# Minibinder substitutions against a HIT family hydrolase

The target is a HIT family hydrolase from Similichlamydia.

Target sequence: MKTVFQKIIEGELPAEKILETEQLLVIKDIAPVSSHHFLIIPKKFYVTLDDLPDEELAISVEIFRVAKKLAKIFSLEGHYRLILNVGAQGGQSVFHLHVHFIGGDLLEGQSILQTH

Starting binder sequence: SRLSNEEMVEIVRSEEFRNFLKENIGVTDEAIDEFQDKVQEHKEDNDKKGYPLSVREILYYAVYVFGLNPEQVRKTQKMLLKLIREAKRRQ

Backbone model:
């Protein structure tokens, strides 16, 4: 069965799409903790960082390139976090590799610990 | 401390959550049944793979079936977290 992110990539579930490259989809987090909370999602399926083969690590260059682009687009240079949760005990809530971009101030009553 | 996938589905199927959806979101019983069926199907796949069923996954199905706006997503998340906290106190 497809993950919820695979379904979003394929148009089966809705999401607010921010940016798309050949290898990545960027969507707004459905439950944001900050004014700018995005998910950077590889279109190729990996469960966790541990499942990403060493020979395919080049995707991480693209993830960082996109993160820097998001920071520039939204004027967030120096004011964001990137969080990669690995595995259920590491706080991963959707088992499809993704990186949280969390920029700007936390929304009222929210915490960085709520990213999982 | 984490609820099992079965306990998460019990919350999704609870009378309290159904009443919240009808009263605060304004959806029909038929829509709620469809939503619950999709969550159940996803839960069964997570069980086969050994993954916990998350609030985020439940919310994606709620948005899909009910067409929630951001305020409604926030309210639904808050209600789910409330019910989860209450269920944890009973452990």
């Amino acid at each position: 069965m497809k993950t919820v992110f695979q379904k979003i990539i394929e148009g089966e579930l809705p999401a607010e799409k921010i940016l798309e490259t050949e290898q990545l989809l960027v969507i707004k987090d459905i439950a944001p903790v900050s004014s700018h909370h995005f998910l950077i999602i590889p279109k190729k399926f990996y469960v966790t960082l541990d499942d990403l083969p060493d020979e395919e690590l080049a995707i991480s260059v693209e993830i960082f390139r996109v993160a820097k682009k998001l920071a520039k687009i939204f004027s967030l240079e120096g004011h964001y976090r990137l969080i990669l949760n690995v595995g259920a005990q590491g706080g991963q809530s959707v088992f499809h590799l993704h990186v949280h971009f969390i920029g700007g101030d936390l929304l009222e009553g929210q915490s960085i610990l709520q990213t999982h | 401390s984490r609820l099992s996938n079965e306990e998460m589905v019990e919350i999704v199927r609870s009378e309290e959550f159904r009443n919240f959806l009808k009263e605060n979101i304004g959806v029909t019983d038929e829509a709620i049944d469809e939503f619950q069926d999709k969550v159940q199907e996803h839960k069964e796949d997570n069980d086969k793979k050994g993954y916990p069923l998350s609030v985020r996954e439940i919310l994606y199905y709620a948005v899909y079936v009910f067409g929630l706006n951001p305020e409604q997503v926030r309210k639904t998340q808050k209600m789910l977290l409330k019910l989860i906290r209450e269920a944890k106190r009973r452990q």

All structures and binding effects described here are computed rather than measured.

## H42F and Y51F

If H42F and Y51F are the only changes to the starting binder, does binding stay the same?

Prediction: Yes, about the same. In the binder's helix 3, Phe42 packs against target Val4, which His42 only grazes. In the following loop, Phe51 keeps the tyrosine's contacts with target Val47 and Phe95, suggesting that the hydroxyl is dispensable. The starting binder remains the working design.

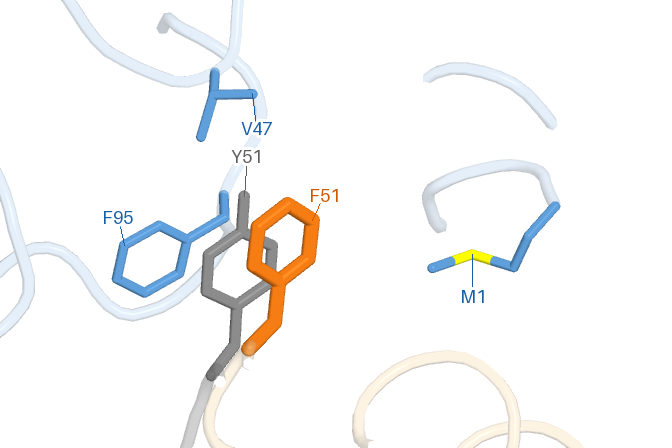
Y51F beside target Met1, Val47 and Phe95, with the old side chain in gray, the new one in orange and target residues in blue. Each close-up shows one of several predicted models, with close polar atoms joined by dashes; only those that persist from model to model count as bonds in the text.

## R56E and T76V

Is the mutant with R56E and T76V an improvement or a regression?

Prediction: An improvement. In binder helix 4, Arg56 forms a salt bridge with target Asp29 and several hydrogen bonds to target backbone, whereas Glu56 makes only glancing contacts. Position 76, in helix 5, has no steady contact either way. The contacts do not explain the gain, and neither substitution can be credited alone. Both enter the working design.

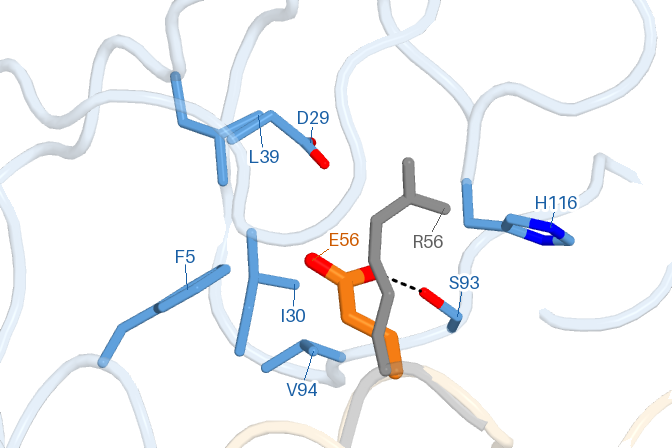
R56E near target Asp29, Ile30, Ser93 and His116.

## R2E and Y51T

If we introduce R2E and Y51T, should we expect the binder to improve?

Prediction: No, expect a decline. Near the binder's N-terminus, Glu2 gives up only a faint contact with target Ala88. Thr51 loses the tyrosine's packing on target Phe95, the likelier cost, since threonine is short and has no ring. Neither substitution is kept.

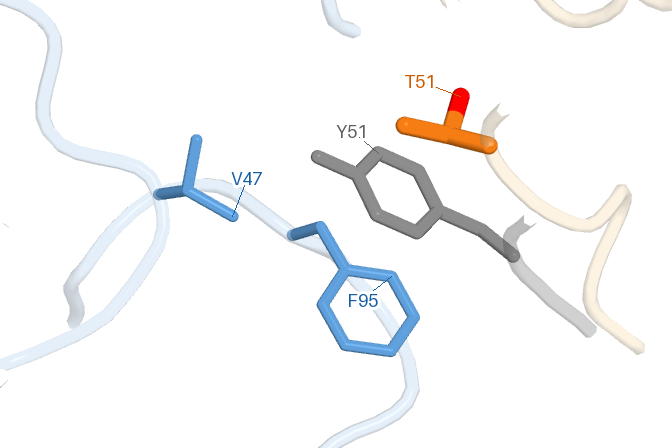
Y51T beside target Val47 and Phe95.

## Y51D and S54T

Do Y51D and S54T leave binding intact?

Prediction: No, they impair it. The binder's small, charged Asp51 makes no steady contact with target Phe95. In the same loop, Thr54 preserves the serine's hydrogen bond to the backbone of target Ser93 but loses its packing there. Either loss could contribute, and the working design stands.

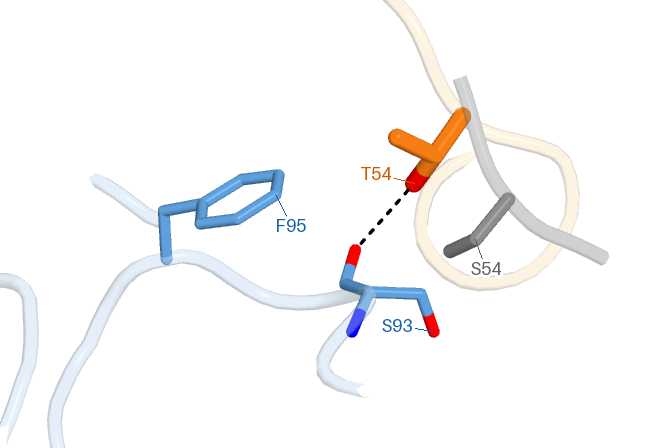
S54T beside target Ser93 and Phe95.

## S54M and E56Y

What is the expected binding outcome of S54M with E56Y?

Prediction: Probably much weaker binding. Binder Met54 packs on target Ser93 and Phe95 but lacks the hydroxyl that bonds to the Ser93 backbone. Binder Tyr56 gains a hydrogen bond to target Asp29 and packs on Ile30 and Val94. Meanwhile, binder Tyr51 loses target Phe95, so the added bulk may disturb the loop's fit. The mutant is dropped.

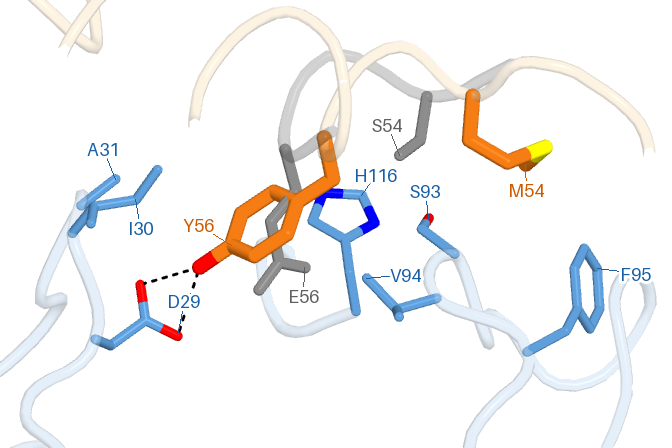
E56Y and S54M among target Asp29, Ile30, Ser93, Val94 and Phe95.

## L59H and Q77V

Do L59H and Q77V favour binding or disfavour it?

Prediction: They strongly disfavour it. In the working design, Leu59 in helix 4 packs on target Ile30, while Gln77 in helix 5 just brushes target Ala31. The mutant cannot be placed reliably on the target and is set aside. A polar histidine plausibly suits the hydrophobic Ile30 less well than leucine does.

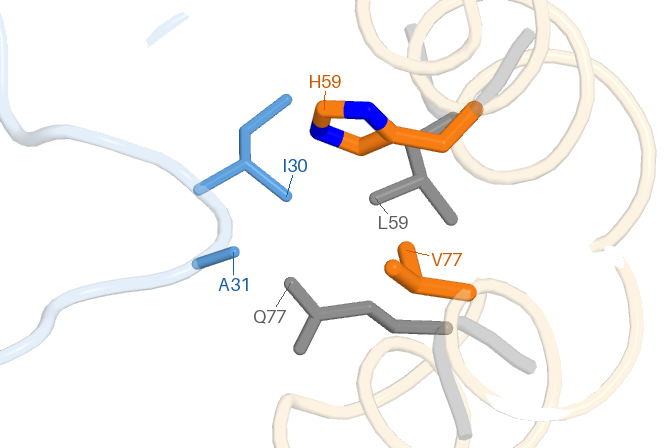
L59H and Q77V near target Ile30 and Ala31.

## Y60M and Y64V

If Y60M and Y64V are the only differences from the working design, does binding stay the same?

Prediction: No, it falls sharply. Binder Tyr60 covers target Val4, Phe5, Ile8 and Ile30, and Tyr64, a turn further along helix 4, rests on target Leu13 and Pro14. Without these rings, no dependable binding arrangement emerges. Methionine and valine are hydrophobic but probably cannot supply the same broad, flat surfaces. Both tyrosines stay.

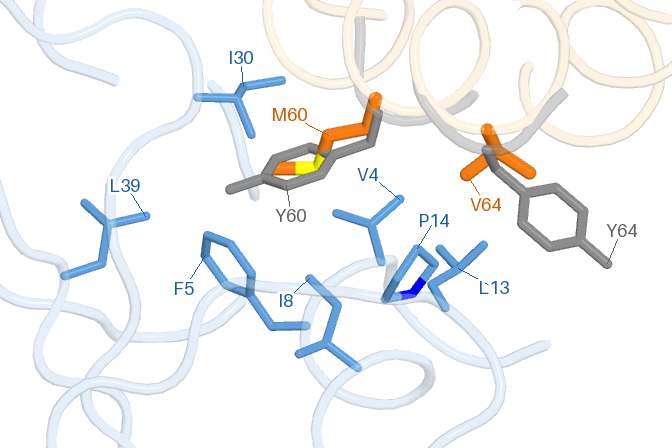
Y60M and Y64V against target Val4, Phe5, Ile8, Leu13, Pro14 and Ile30.

## E56R and Q77K

Does the mutant with E56R and Q77K represent an improvement or a regression?

Prediction: A regression. Binder Arg56 restores the salt bridge to target Asp29 and hydrogen-bonds to Ser93 and the Thr115 backbone. Binder Lys77 packs on target Ala31 and bonds to Gln110. These added contacts do not account for the decline. It is consistent with glutamate being preferable at 56, although Q77K could be responsible. The working design is unchanged.

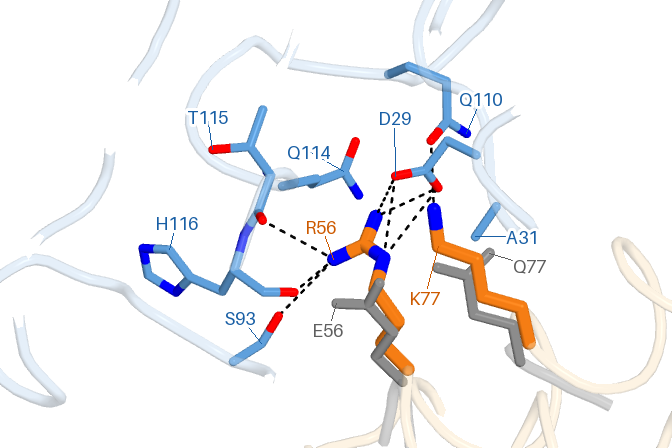
E56R and Q77K near target Asp29, Ala31, Ser93, Gln110 and Thr115.

## Y51H and Q91R

Should we expect Y51H and Q91R to improve the binder?

Prediction: Yes, an improvement is expected. Binder His51 packs on target Phe95 as tyrosine does, again suggesting that a ring suits this spot. At the binder's C-terminus, neither Gln91 nor Arg91 touches the target steadily. The source of the gain is unclear, and both substitutions are carried forward.

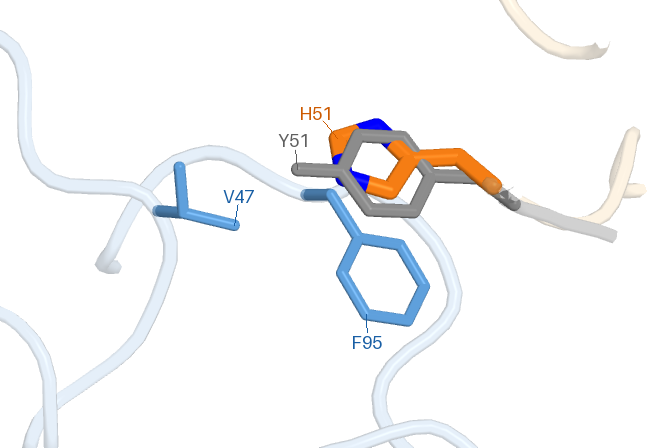
Y51H beside target Val47 and Phe95.

## E57F

Does E57F leave binding intact?

Prediction: No, it impairs binding severely. Glu57, in binder helix 4, packs on target Val4, and with phenylalanine there the modelled complex becomes unreliable. A ring might seem a good partner for valine, but the site may need glutamate's slender, flexible shape or its charge. Glu57 is retained.

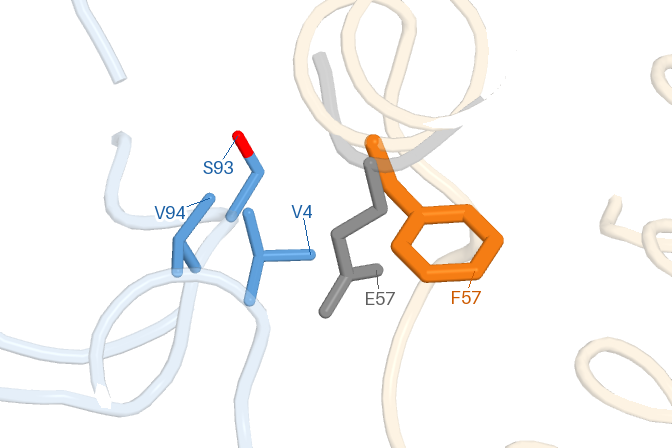
E57F near target Val4, Ser93 and Val94.

## L59R and Y60K

What binding outcome should we expect from L59R with Y60K?

Prediction: Probably a large loss. Binder Leu59 and Tyr60 both pack on target Ile30, and Tyr60 also covers Val4, Phe5 and Ile8. The mutant finds no convincing position on the target, plausibly because two positive charges are costly to bury against this hydrophobic patch. It is discarded.

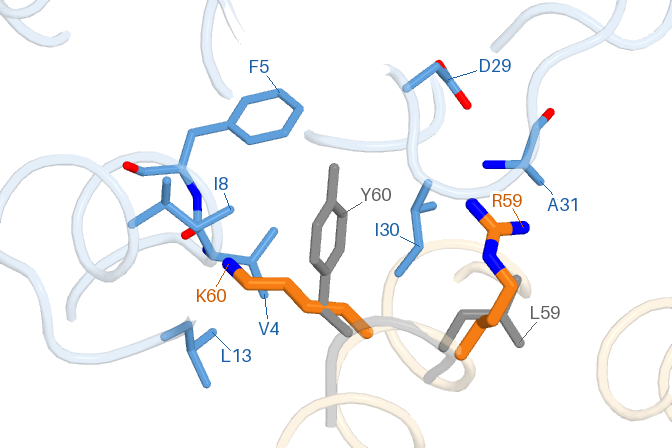
Y60K and L59R, overlaid on the working design's pose, near target Val4, Phe5, Ile8 and Ile30.

## E57N and Y64H

Does combining E57N and Y64H favour or disfavour binding?

Prediction: It disfavours binding heavily. The binder's shorter Asn57 hardly reaches target Val4, where glutamate packs. Binder His64 still meets target Leu13 and Pro14, though with a smaller, more polar ring. The loss at 57 is the more visible one, but either could matter. Neither substitution is adopted.

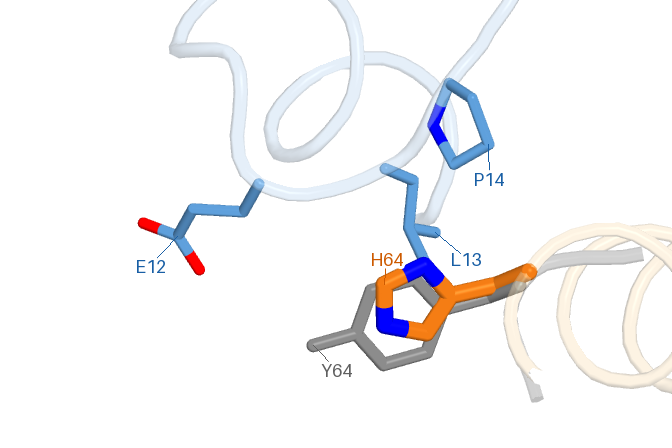
Y64H beside target Glu12, Leu13 and Pro14.

## S54L and E56H

With S54L and E56H as the only differences, does binding remain the same?

Prediction: No, it drops steeply. Binder Leu54 packs on target Ser93 but cannot make serine's hydrogen bond. In the current working design, Glu56 bonds to target Ser93 and His116, whereas His56 only packs against them. Binder Glu57 and Leu59 also lose target Val4 and Ile30, respectively, hinting that helix 4 sits less well. The mutant is not kept.

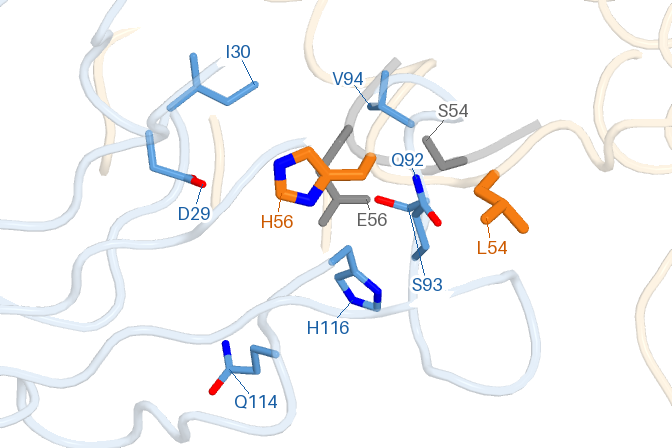
E56H and S54L near target Asp29, Ile30, Ser93, Val94 and His116.

## K38L

Is the K38L mutant an improvement or a regression?

Prediction: An improvement. Position 38, in binder helix 3, has no steady target contact as either lysine or leucine. Leucine might stabilize the binder's own fold, but the contacts offer no explanation. K38L joins the working design.

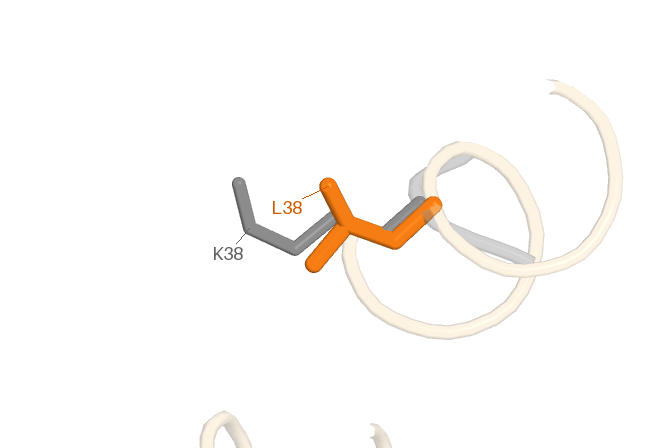
K38L, with no target residue close enough to be drawn.

## E56Q and Y60V

If we introduce E56Q and Y60V, should the binder improve?

Prediction: No, expect a large decline. Binder Gln56 only skims the target, as Glu56 does in the latest working design. Binder Val60 keeps target Val4 but loses the tyrosine's contacts with Phe5, Ile8 and Ile30, and binder Val63 loses Ile30 too. Uncovering this patch is the likely cost. The working design stands.

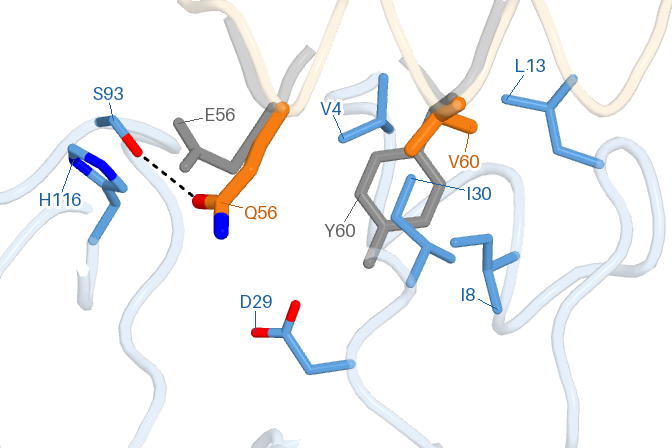
Y60V and E56Q near target Val4, Ile8, Asp29, Ile30 and Ser93.

## R85K

Does R85K leave binding intact?

Prediction: Yes, essentially untouched. The substitution preserves a positive charge in binder helix 5, and neither side chain contacts the target steadily. Binder Glu56 gains a hydrogen bond to target His116, without evident benefit. Arg85 stays.

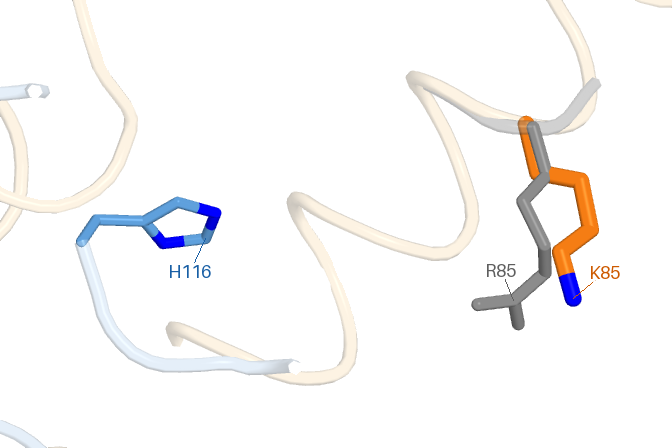
R85K, shown with target His116.

## The final design

The best design carries K38L, Y51H, R56E, T76V and Q91R. It is predicted to bind far better than the starting binder, with a confidently modelled interface.

Final sequence: SRLSNEEMVEIVRSEEFRNFLKENIGVTDEAIDEFQDLVQEHKEDNDKKGHPLSVEEILYYAVYVFGLNPEQVRKVQKMLLKLIREAKRRR

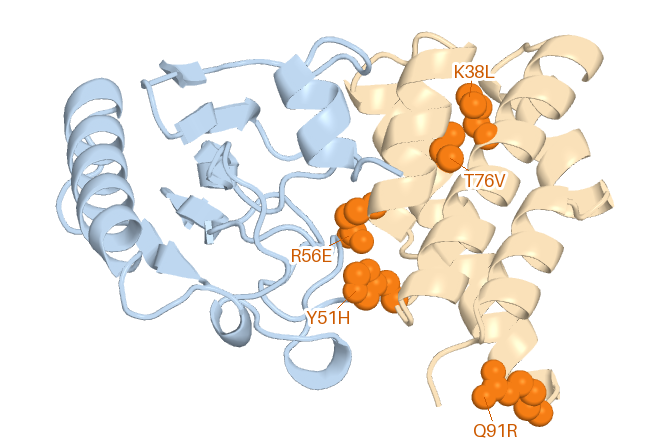
The final complex, with the target in pale blue, the binder in pale orange and the substituted side chains as orange spheres.

## What this target wants

The predictions favour a binder whose helix 4 covers the target's hydrophobic surface. That means large rings at Tyr60, over target Val4, Phe5, Ile8 and Ile30, and at Tyr64, over target Leu13 and Pro14. It also means hydrophobic Leu59 against target Ile30, and Glu57 against target Val4. Binder Tyr61, Val63 and Val73 add contacts, as do Glu41, Asp45 and Lys49 at target Met1, but these positions are untested.

In the binder's loop, the predictions favour a ring at 51 against target Phe95 and a small serine at 54 to bond with the backbone of target Ser93. Glutamate is the best-supported choice at 56, although alternatives there make more contacts. Away from the interface, Leu38 helps for reasons that remain unclear.

The modelled results argue against polar or charged residues at 59, losing the ring at 51 or 60, shrinking 64, enlarging 54, and phenylalanine or asparagine at 57. Of these warnings, only the one against Phe57 rests on a single substitution, and the others are inferred from pairs.